A minibinder against replication factor A protein 3

The starting design is an 80-residue minibinder that lays its strands and a helix against replication factor A protein 3 from Ustilaginaceae. All complexes here are modeled, and the binding outcomes are predictions drawn from them, not measurements.

Target sequence: MEKPTPLINSSMLGQYVGQTVRIVGKVHKVTGNTLLMQTSDLGNVEIAMTPDSDVSSSTFVEVTGKVSDAGSSFQANQIREFTTVDCGHDVDLTLVENVVQISAAFPNLFSDST

Starting design: EEYKYNYKSKPSFNKDKGYGLSLNVASNKDDPSESFLLLQIIQKKDGKYEIVFEKEIPKSYTIEEIKEIVKEVVEEYENQ

A model of the two together, with the target as the first chain:
Amino acid sequence: MEKPTPLINSSMLGQYVGQTVRIVGKVHKVTGNTLLMQTSDLGNVEIAMTPDSDVSSSTFVEVTGKVSDAGSSFQANQIREFTTVDCGHDVDLTLVENVVQISAAFPNLFSDST
Amino acid sequence: EEYKYNYKSKPSFNKDKGYGLSLNVASNKDDPSESFLLLQIIQKKDGKYEIVFEKEIPKSYTIEEIKEIVKEVVEEYENQ
Repeated sequence: MEKPTPLINSSMLGQYVGQTVRIVGKVHKVTGNTLLMQTSDLGNVEIAMTPDSDVSSSTFVEVTGKVSDAGSSFQANQIREFTTVDCGHDVDLTLVENVVQISAAFPNLFSDST
Repeated sequence: EEYKYNYKSKPSFNKDKGYGLSLNVASNKDDPSESFLLLQIIQKKDGKYEIVFEKEIPKSYTIEEIKEIVKEVVEEYENQ
């Protein structure tokens, strides 16, 4: 069976170090292989992308990856990307945040989502 | 169908109870500018997944109101 991959936001990174997560956000900036995106809680997350990833034409993306301790001076944790999926132009991050919060509030009901 | 999924969650499926639950971000195809949460109950029948319940939850609802809706929907479905 496929392992559950929770949908999280920027404030939850510290809880998931070493675990695979999903996170949705708006592409803000790409520098080298580092993606900076604004997530559903309006925080920022650094993504260490694989060289094959290309978000240059994306507005909103979902990143699946592993949370690590290897962050910057502004963020203690990064996500090391496994895959990135384009989510188009019409994502309401406030509603995505509701999904994050409700999934966390009912882990026995939503623990396998994704 | 009639919905556009702006963000579609993979359903969580409870094999002991025989149904799955998902919470999605969606809009009506006729009005894609207005998004809402879409709560769905999914049942597996004859090897196929069917949506057996849908409820739109407007963007204006608070997290606490959404929590109550989820509880009510699950309780009602399980008490049939």

Binder Leu23, Val25, Leu37, Ile63 and Ile66 cover a target helix bearing Leu95, Asn98, Val99 and Ile102. Binder Leu21, Leu39 and Val70 meet the following loop, which presents Phe106, Leu109 and Phe110. Binder Tyr7 reaches the target's strands, while Lys4 and Lys59 form salt bridges with target Asp90 and Asp92. Each candidate is made from the best design so far, the reference, and compared with it. Changed residues always belong to the binder, and their partners to the target.

The first candidate combines Leu37Trp and Lys59Arg. Leu37 rests on target Leu95 and Asn98, and Lys59 touches Leu95 while pairing with Asp92. According to the prediction, this variant binds far worse than the reference. No reliable pose emerges, so contacts cannot explain the loss, though tryptophan may be too bulky here.

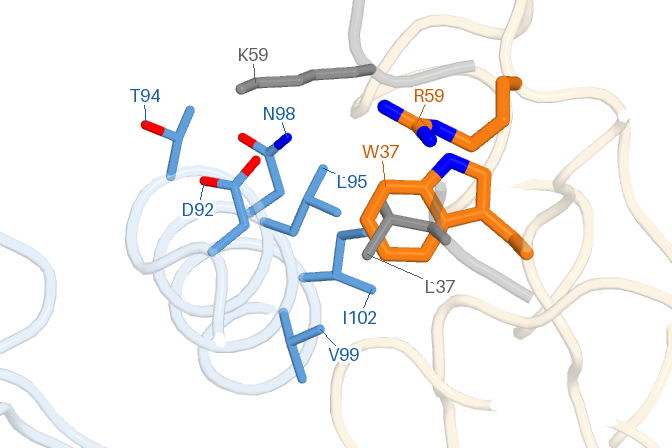
Leu37Trp and Lys59Arg near target Asp92, Leu95 and Asn98, with old side chains gray, new ones orange and target residues blue. Only one of the repeated predictions is pictured each time, with dashes for its possible hydrogen bonds; the text counts only contacts that most of the models share.

Ser35Arg and Val70Tyr replace a loop serine grazing target Asp90 and Leu95 and a helix valine against Phe106 and Phe110. If both are made, the binder is expected to bind much worse. Arg35 hydrogen-bonds to the Asp90 backbone and Tyr70 adds Ile102, but binder Leu21 leaves Leu109. The larger ring may crowd this hydrophobic cluster.

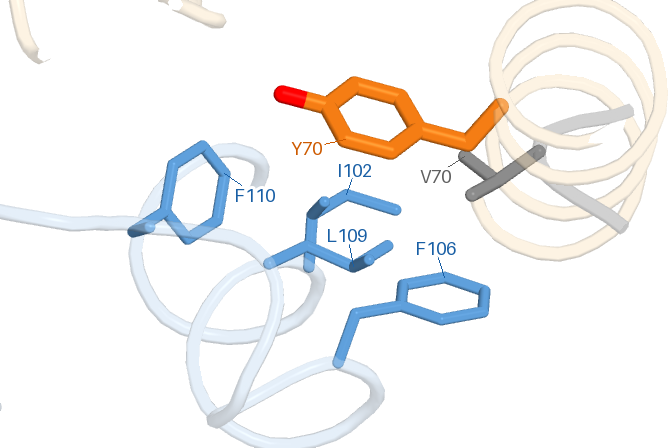
Val70Tyr among target Ile102, Phe106, Leu109 and Phe110.

Ser35Lys and Lys59Arg revisit the serine near target Asp90 and the lysine paired with Asp92. With these changes, the binder is predicted to grip better, and both enter the reference. Lys35 forms a salt bridge with Asp90, Arg59 keeps the one with Asp92, and binder Asn6 gains a hydrogen bond to the Asp92 backbone. Added positive charge plausibly suits this acidic loop, though neither change is tested alone.

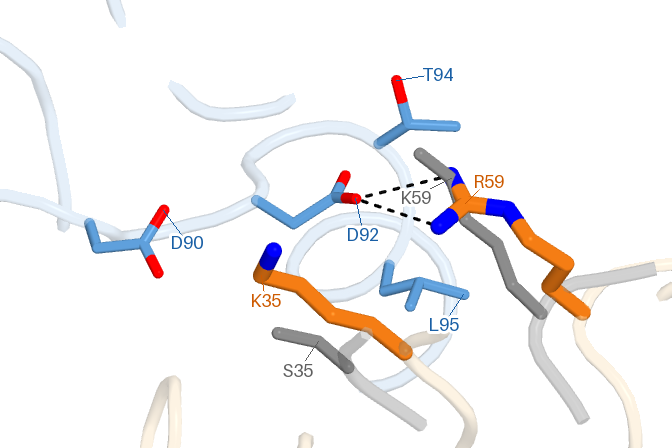
Ser35Lys and Lys59Arg beside target Asp90, Asp92 and Leu95.

Next come Tyr7Asn and Phe13Leu. Tyr7 lies against target Leu7, Val24 and Val96 and hydrogen-bonds to Glu62, whereas Phe13 only brushes Asp112. Introduced together, they lower the predicted affinity. Asn7 scarcely reaches the tyrosine's partners and Leu13 finds no lasting contact, suggesting that the smaller side chains fall short.

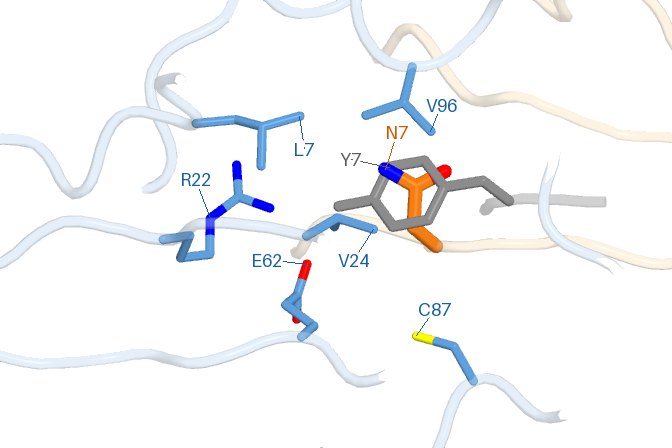
Tyr7Asn with target Leu7, Val24, Glu62 and Val96.

Val25Tyr and Lys35Asp alter a strand valine seated on target Leu95 and Val96 and the lysine paired with Asp90. The prediction has this variant binding far worse than the reference. The binder sits differently, with Tyr25 retaining only Leu95 and Asp35 disengaged. Excess bulk and charge repulsion are both plausible causes.

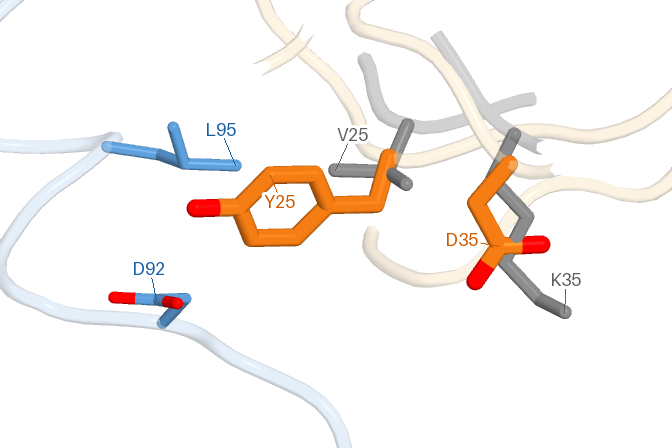
Val25Tyr and Lys35Asp near target Asp92 and Leu95, with the old binder overlaid on the new pose.

Leu21Phe and Arg59Asn replace a strand leucine touching target Leu109 and Phe110 and the loop arginine bridging to Asp92. If they are made, binding is expected to weaken. Phe21 keeps the same partners, while Asn59 stays on Leu95 without the salt bridge, whose loss is a likely cost.

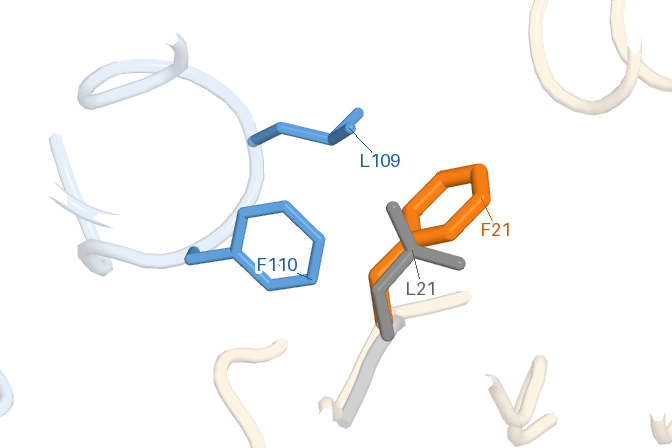
Leu21Phe against target Leu109 and Phe110.

Asn6Gly and Tyr7Arg fall in the first strand, where Asn6 hydrogen-bonds to the target backbone at Asp90 and Asp92 and Tyr7 covers Leu7, Val24 and Val96. With this pair, the modeled grip is far worse. Neither new residue holds a stable contact. Glycine lacks the bonding amide, and arginine probably suits the nonpolar patch poorly.

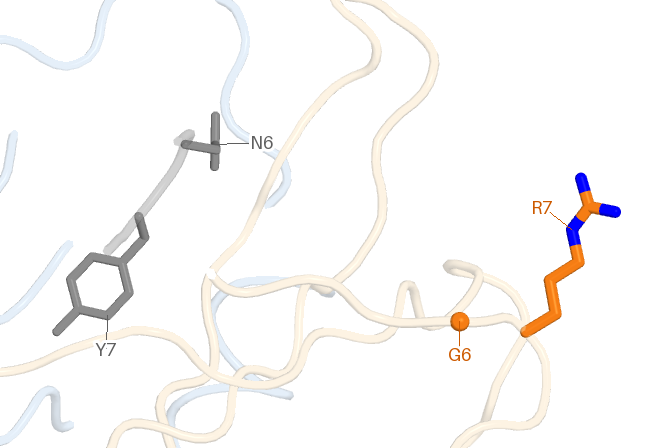
Asn6Gly and Tyr7Arg, with the old binder overlaid on the new pose and no target residue near enough to draw.

Ser12Ile comes with Lys15Ser. Ser12, on the second strand, hydrogen-bonds to the target backbone at Leu109 and Ser111, while Lys15 has no regular partner. These changes compromise the computed affinity. Ile12 touches Pro4 and Phe110, and Ser15 remains free. The branched side chain apparently fails to repay the lost hydrogen bonds.

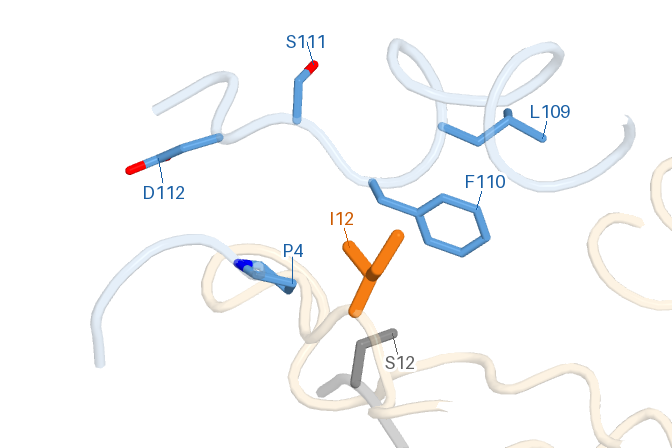
Ser12Ile among target Pro4, Leu109, Phe110 and Ser111.

Leu23Arg and Lys35Glu affect a strand leucine nestled against target Val99, Ile102 and Phe110 and the lysine beside Asp90 and Asp92. According to the prediction, the variant binds worse than the reference. Arg23 keeps those neighbors and bonds to Ser103 and Asp112, but approaches target Arg22, while Glu35 lies close to Asp92. Repulsion between like charges may outweigh the new bonds.

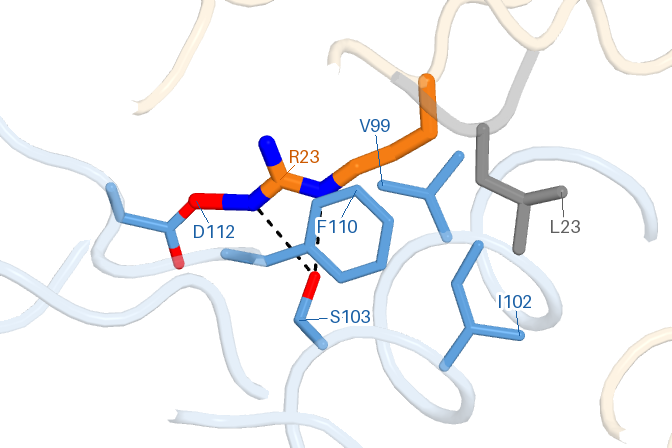
Leu23Arg with target Val99, Ile102, Ser103, Phe110 and Asp112.

Val25Arg and Lys35Gln replace the valine on target Leu95 and Val96 and the lysine at the acidic loop. If both are made, the binder is predicted to bind far worse. In an altered pose, Arg25 pairs with Asp92 and Gln35 has no lasting partner. A salt bridge seems a poor substitute for the valine's nonpolar fit.

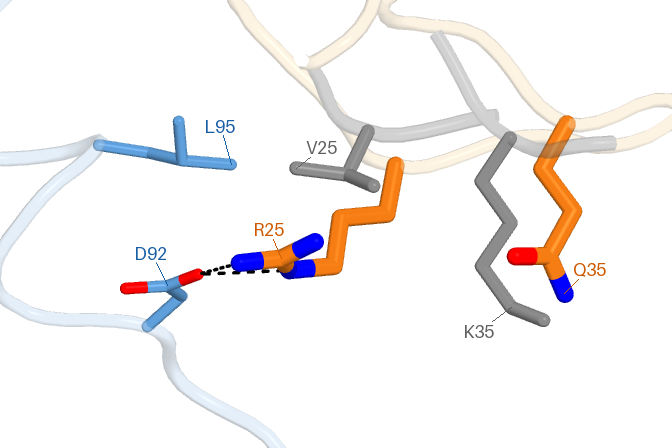
Val25Arg and Lys35Gln near target Asp92 and Leu95, with the old binder overlaid on the new pose.

Ser12Ala and Phe13Trp change the serine bonded to target Leu109 and Ser111 and the phenylalanine skimming Asp112. With them, the binder is predicted to grip better, and both join the reference. Ala12 touches Lys3 and Phe110, while Trp13 lies against Met1 and Glu2 and bonds to Glu2 backbone to backbone. Engaging the target's N-terminus probably more than repays the serine's bonds, though the credit belongs to the pair.

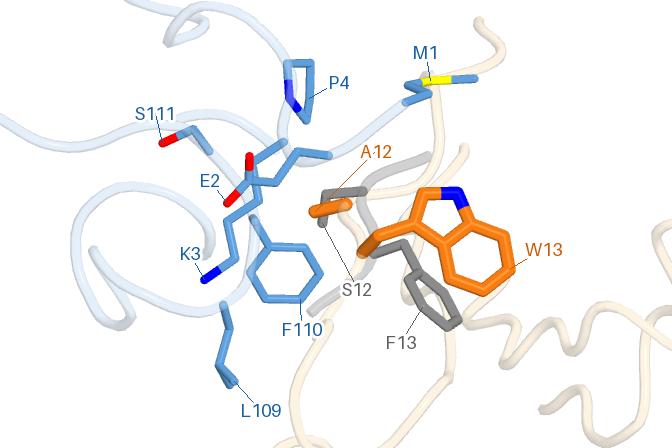
Ser12Ala and Phe13Trp with target Met1, Glu2, Lys3 and Phe110.

Asn6Pro and Ser9Asn replace the asparagine bonded to the target's acidic loop and a loop serine just within reach of Val99. Together they reduce the predicted affinity. Asn9 gains a hydrogen bond to Arg22, but Pro6 retains only contact with Val91, and binder Tyr7 loses its bond to Glu62. Proline's inability to donate hydrogen bonds is a likely handicap.

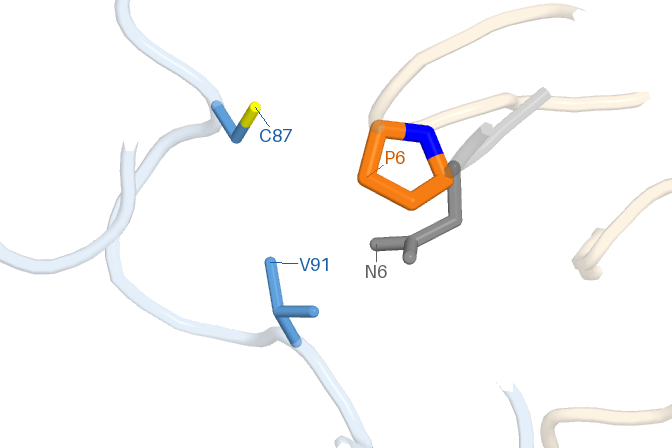
Asn6Pro near target Cys87 and Val91, with the old binder overlaid on the new pose.

Asn6Tyr and Leu23Phe put rings in place of that asparagine and the leucine on target Val99, Ile102 and Phe110. The prediction places this variant's binding far below the reference's. Tyr6 touches Asp90 without the backbone bonds, Phe23 loses Phe110, and binder Leu21 loses Leu109. Both rings may fit poorly where smaller side chains sat.

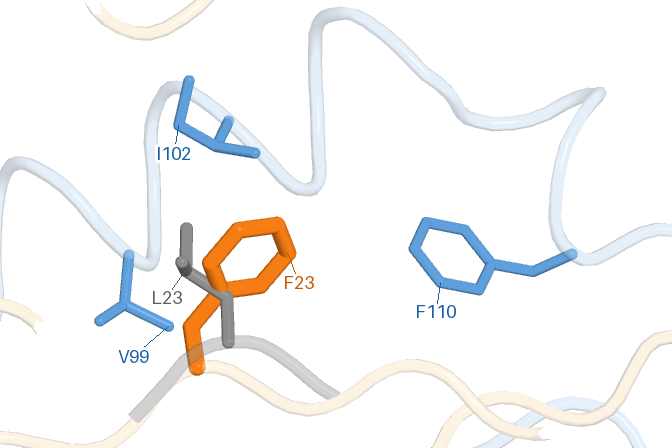
Leu23Phe beside target Val99, Ile102 and Phe110.

Ala12Lys and Arg59Lys alter the alanine against target Lys3 and Phe110 and the arginine paired with Asp92. If they are made, weaker binding is expected. Lys59 preserves the salt bridge, but Lys12 lies along Leu109, Phe110 and Ser111, and binder Trp13 no longer rests on Met1 and Glu2. A long side chain at position 12 may disturb the N-terminal contact.

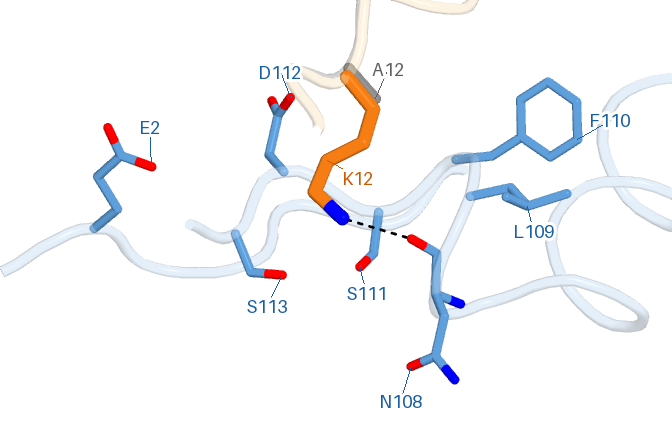
Ala12Lys with target Glu2, Leu109, Phe110 and Ser111.

Asn6Gly now accompanies Lys71Arg. Asn6 bonds to the backbone of target Asp90 and Asp92, and Lys71 leans from the helix onto Phe106. With these changes, the computed grip is much weaker. Arg71 keeps Phe106, but Gly6 hardly meets the acidic loop and binder Trp13 slips off Met1 and Glu2. Losing the asparagine seems the likelier cause.

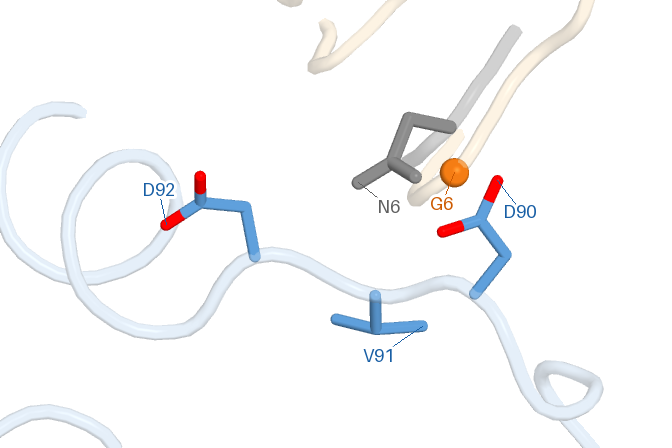
Asn6Gly beside target Asp90, Val91 and Asp92.

Phe36Ile and Val70Thr replace a strand residue grazing target Leu95 and the valine on Phe106 and Phe110. Their introduction sharply lowers the predicted affinity. Ile36 remains marginal, Thr70 trades both phenylalanines for Leu109, and packing at the target's N-terminus is lost. Threonine is about valine's size, so its hydroxyl may be what this site tolerates poorly.

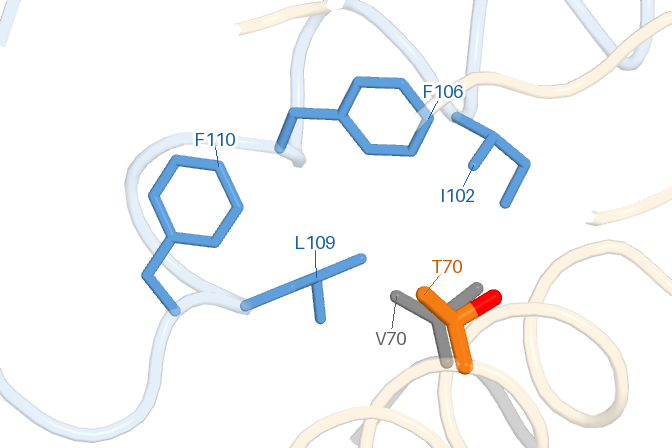
Val70Thr among target Ile102, Phe106, Leu109 and Phe110.

Tyr7Leu and Leu21Gly change the tyrosine, here hydrogen-bonded to target Arg22 and Glu62, and the leucine on Leu109 and Phe110. According to the prediction, this variant binds worse than the reference. The new leucine touches target Leu7, Val96 and Val99, and Gly21 makes only a backbone bond to Leu109. New polar contacts from binder residues 8 to 10 apparently cannot replace the lost hydroxyl and packing.

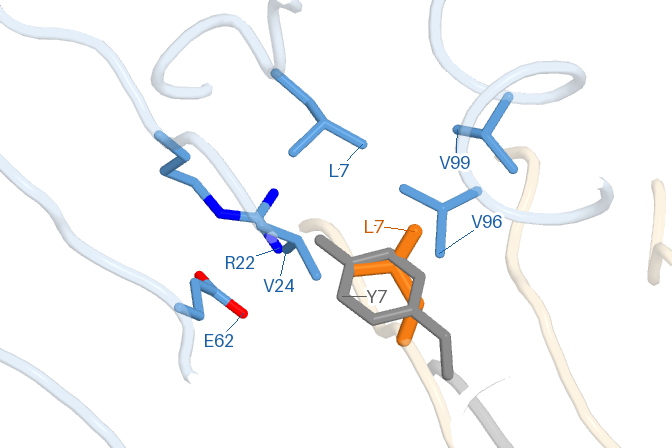
Tyr7Leu with target Leu7, Arg22, Glu62, Val96 and Val99.

Asn6Arg and Tyr7Gln replace the asparagine on the target's acidic loop and the tyrosine bonded to Arg22 and Glu62. If both are made, the binder is expected to bind far worse. Arg6 pairs with Asp90 and Gln7 touches target Leu7 and Val99, but neither reproduces the original hydrogen bonds. Precise geometry seems to matter more here than complementary charge.

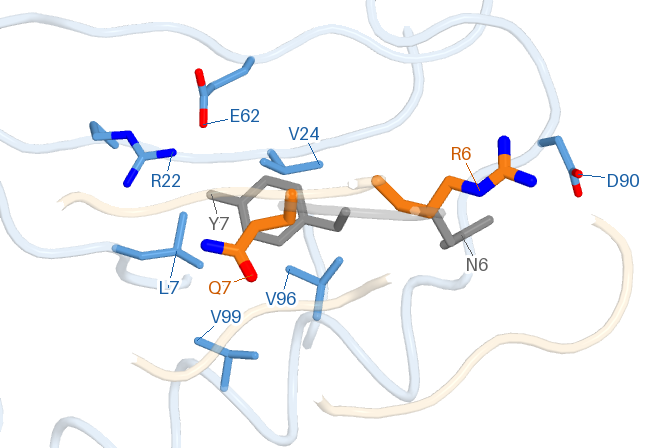
Asn6Arg and Tyr7Gln with target Leu7, Arg22, Glu62, Asp90 and Val99.

The best design carries Ser12Ala, Phe13Trp, Ser35Lys and Lys59Arg. It is predicted to bind far better than the start, through a confidently modeled interface. In this complex, binder Lys15 pairs with target Glu2, and Lys35 touches Asp92 without its earlier bridge to Asp90.

Final design: EEYKYNYKSKPAWNKDKGYGLSLNVASNKDDPSEKFLLLQIIQKKDGKYEIVFEKEIPRSYTIEEIKEIVKEVVEEYENQ

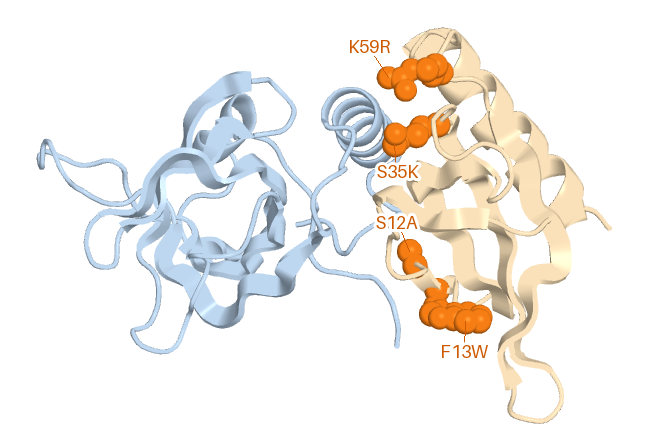
The whole final complex, with the target pale blue, the binder pale orange and side chains that differ from the start as orange spheres.

The predictions favor a core of moderately sized aliphatic side chains, with binder Leu21, Leu23, Val25, Leu37 and Val70 covering the target from Leu95 to Phe110. Beside this core they favor Asn6 for hydrogen bonds to the acidic loop's backbone, and Tyr7 for both nonpolar contact and bonds to target Arg22 and Glu62. Positive residues at binder positions 35 and 59 suit target Asp90 and Asp92, and a small residue at 12 with tryptophan at 13 engages the target's N-terminus.

Because the changes come in pairs, these individual preferences remain inferences. Within that limit, the predictions argue against bulky rings, charges or polar groups in the binder's aliphatic core, acidic residues facing the target's acidic loop, large side chains at binder position 12, and replacing binder Asn6 or Tyr7, even for a new salt bridge.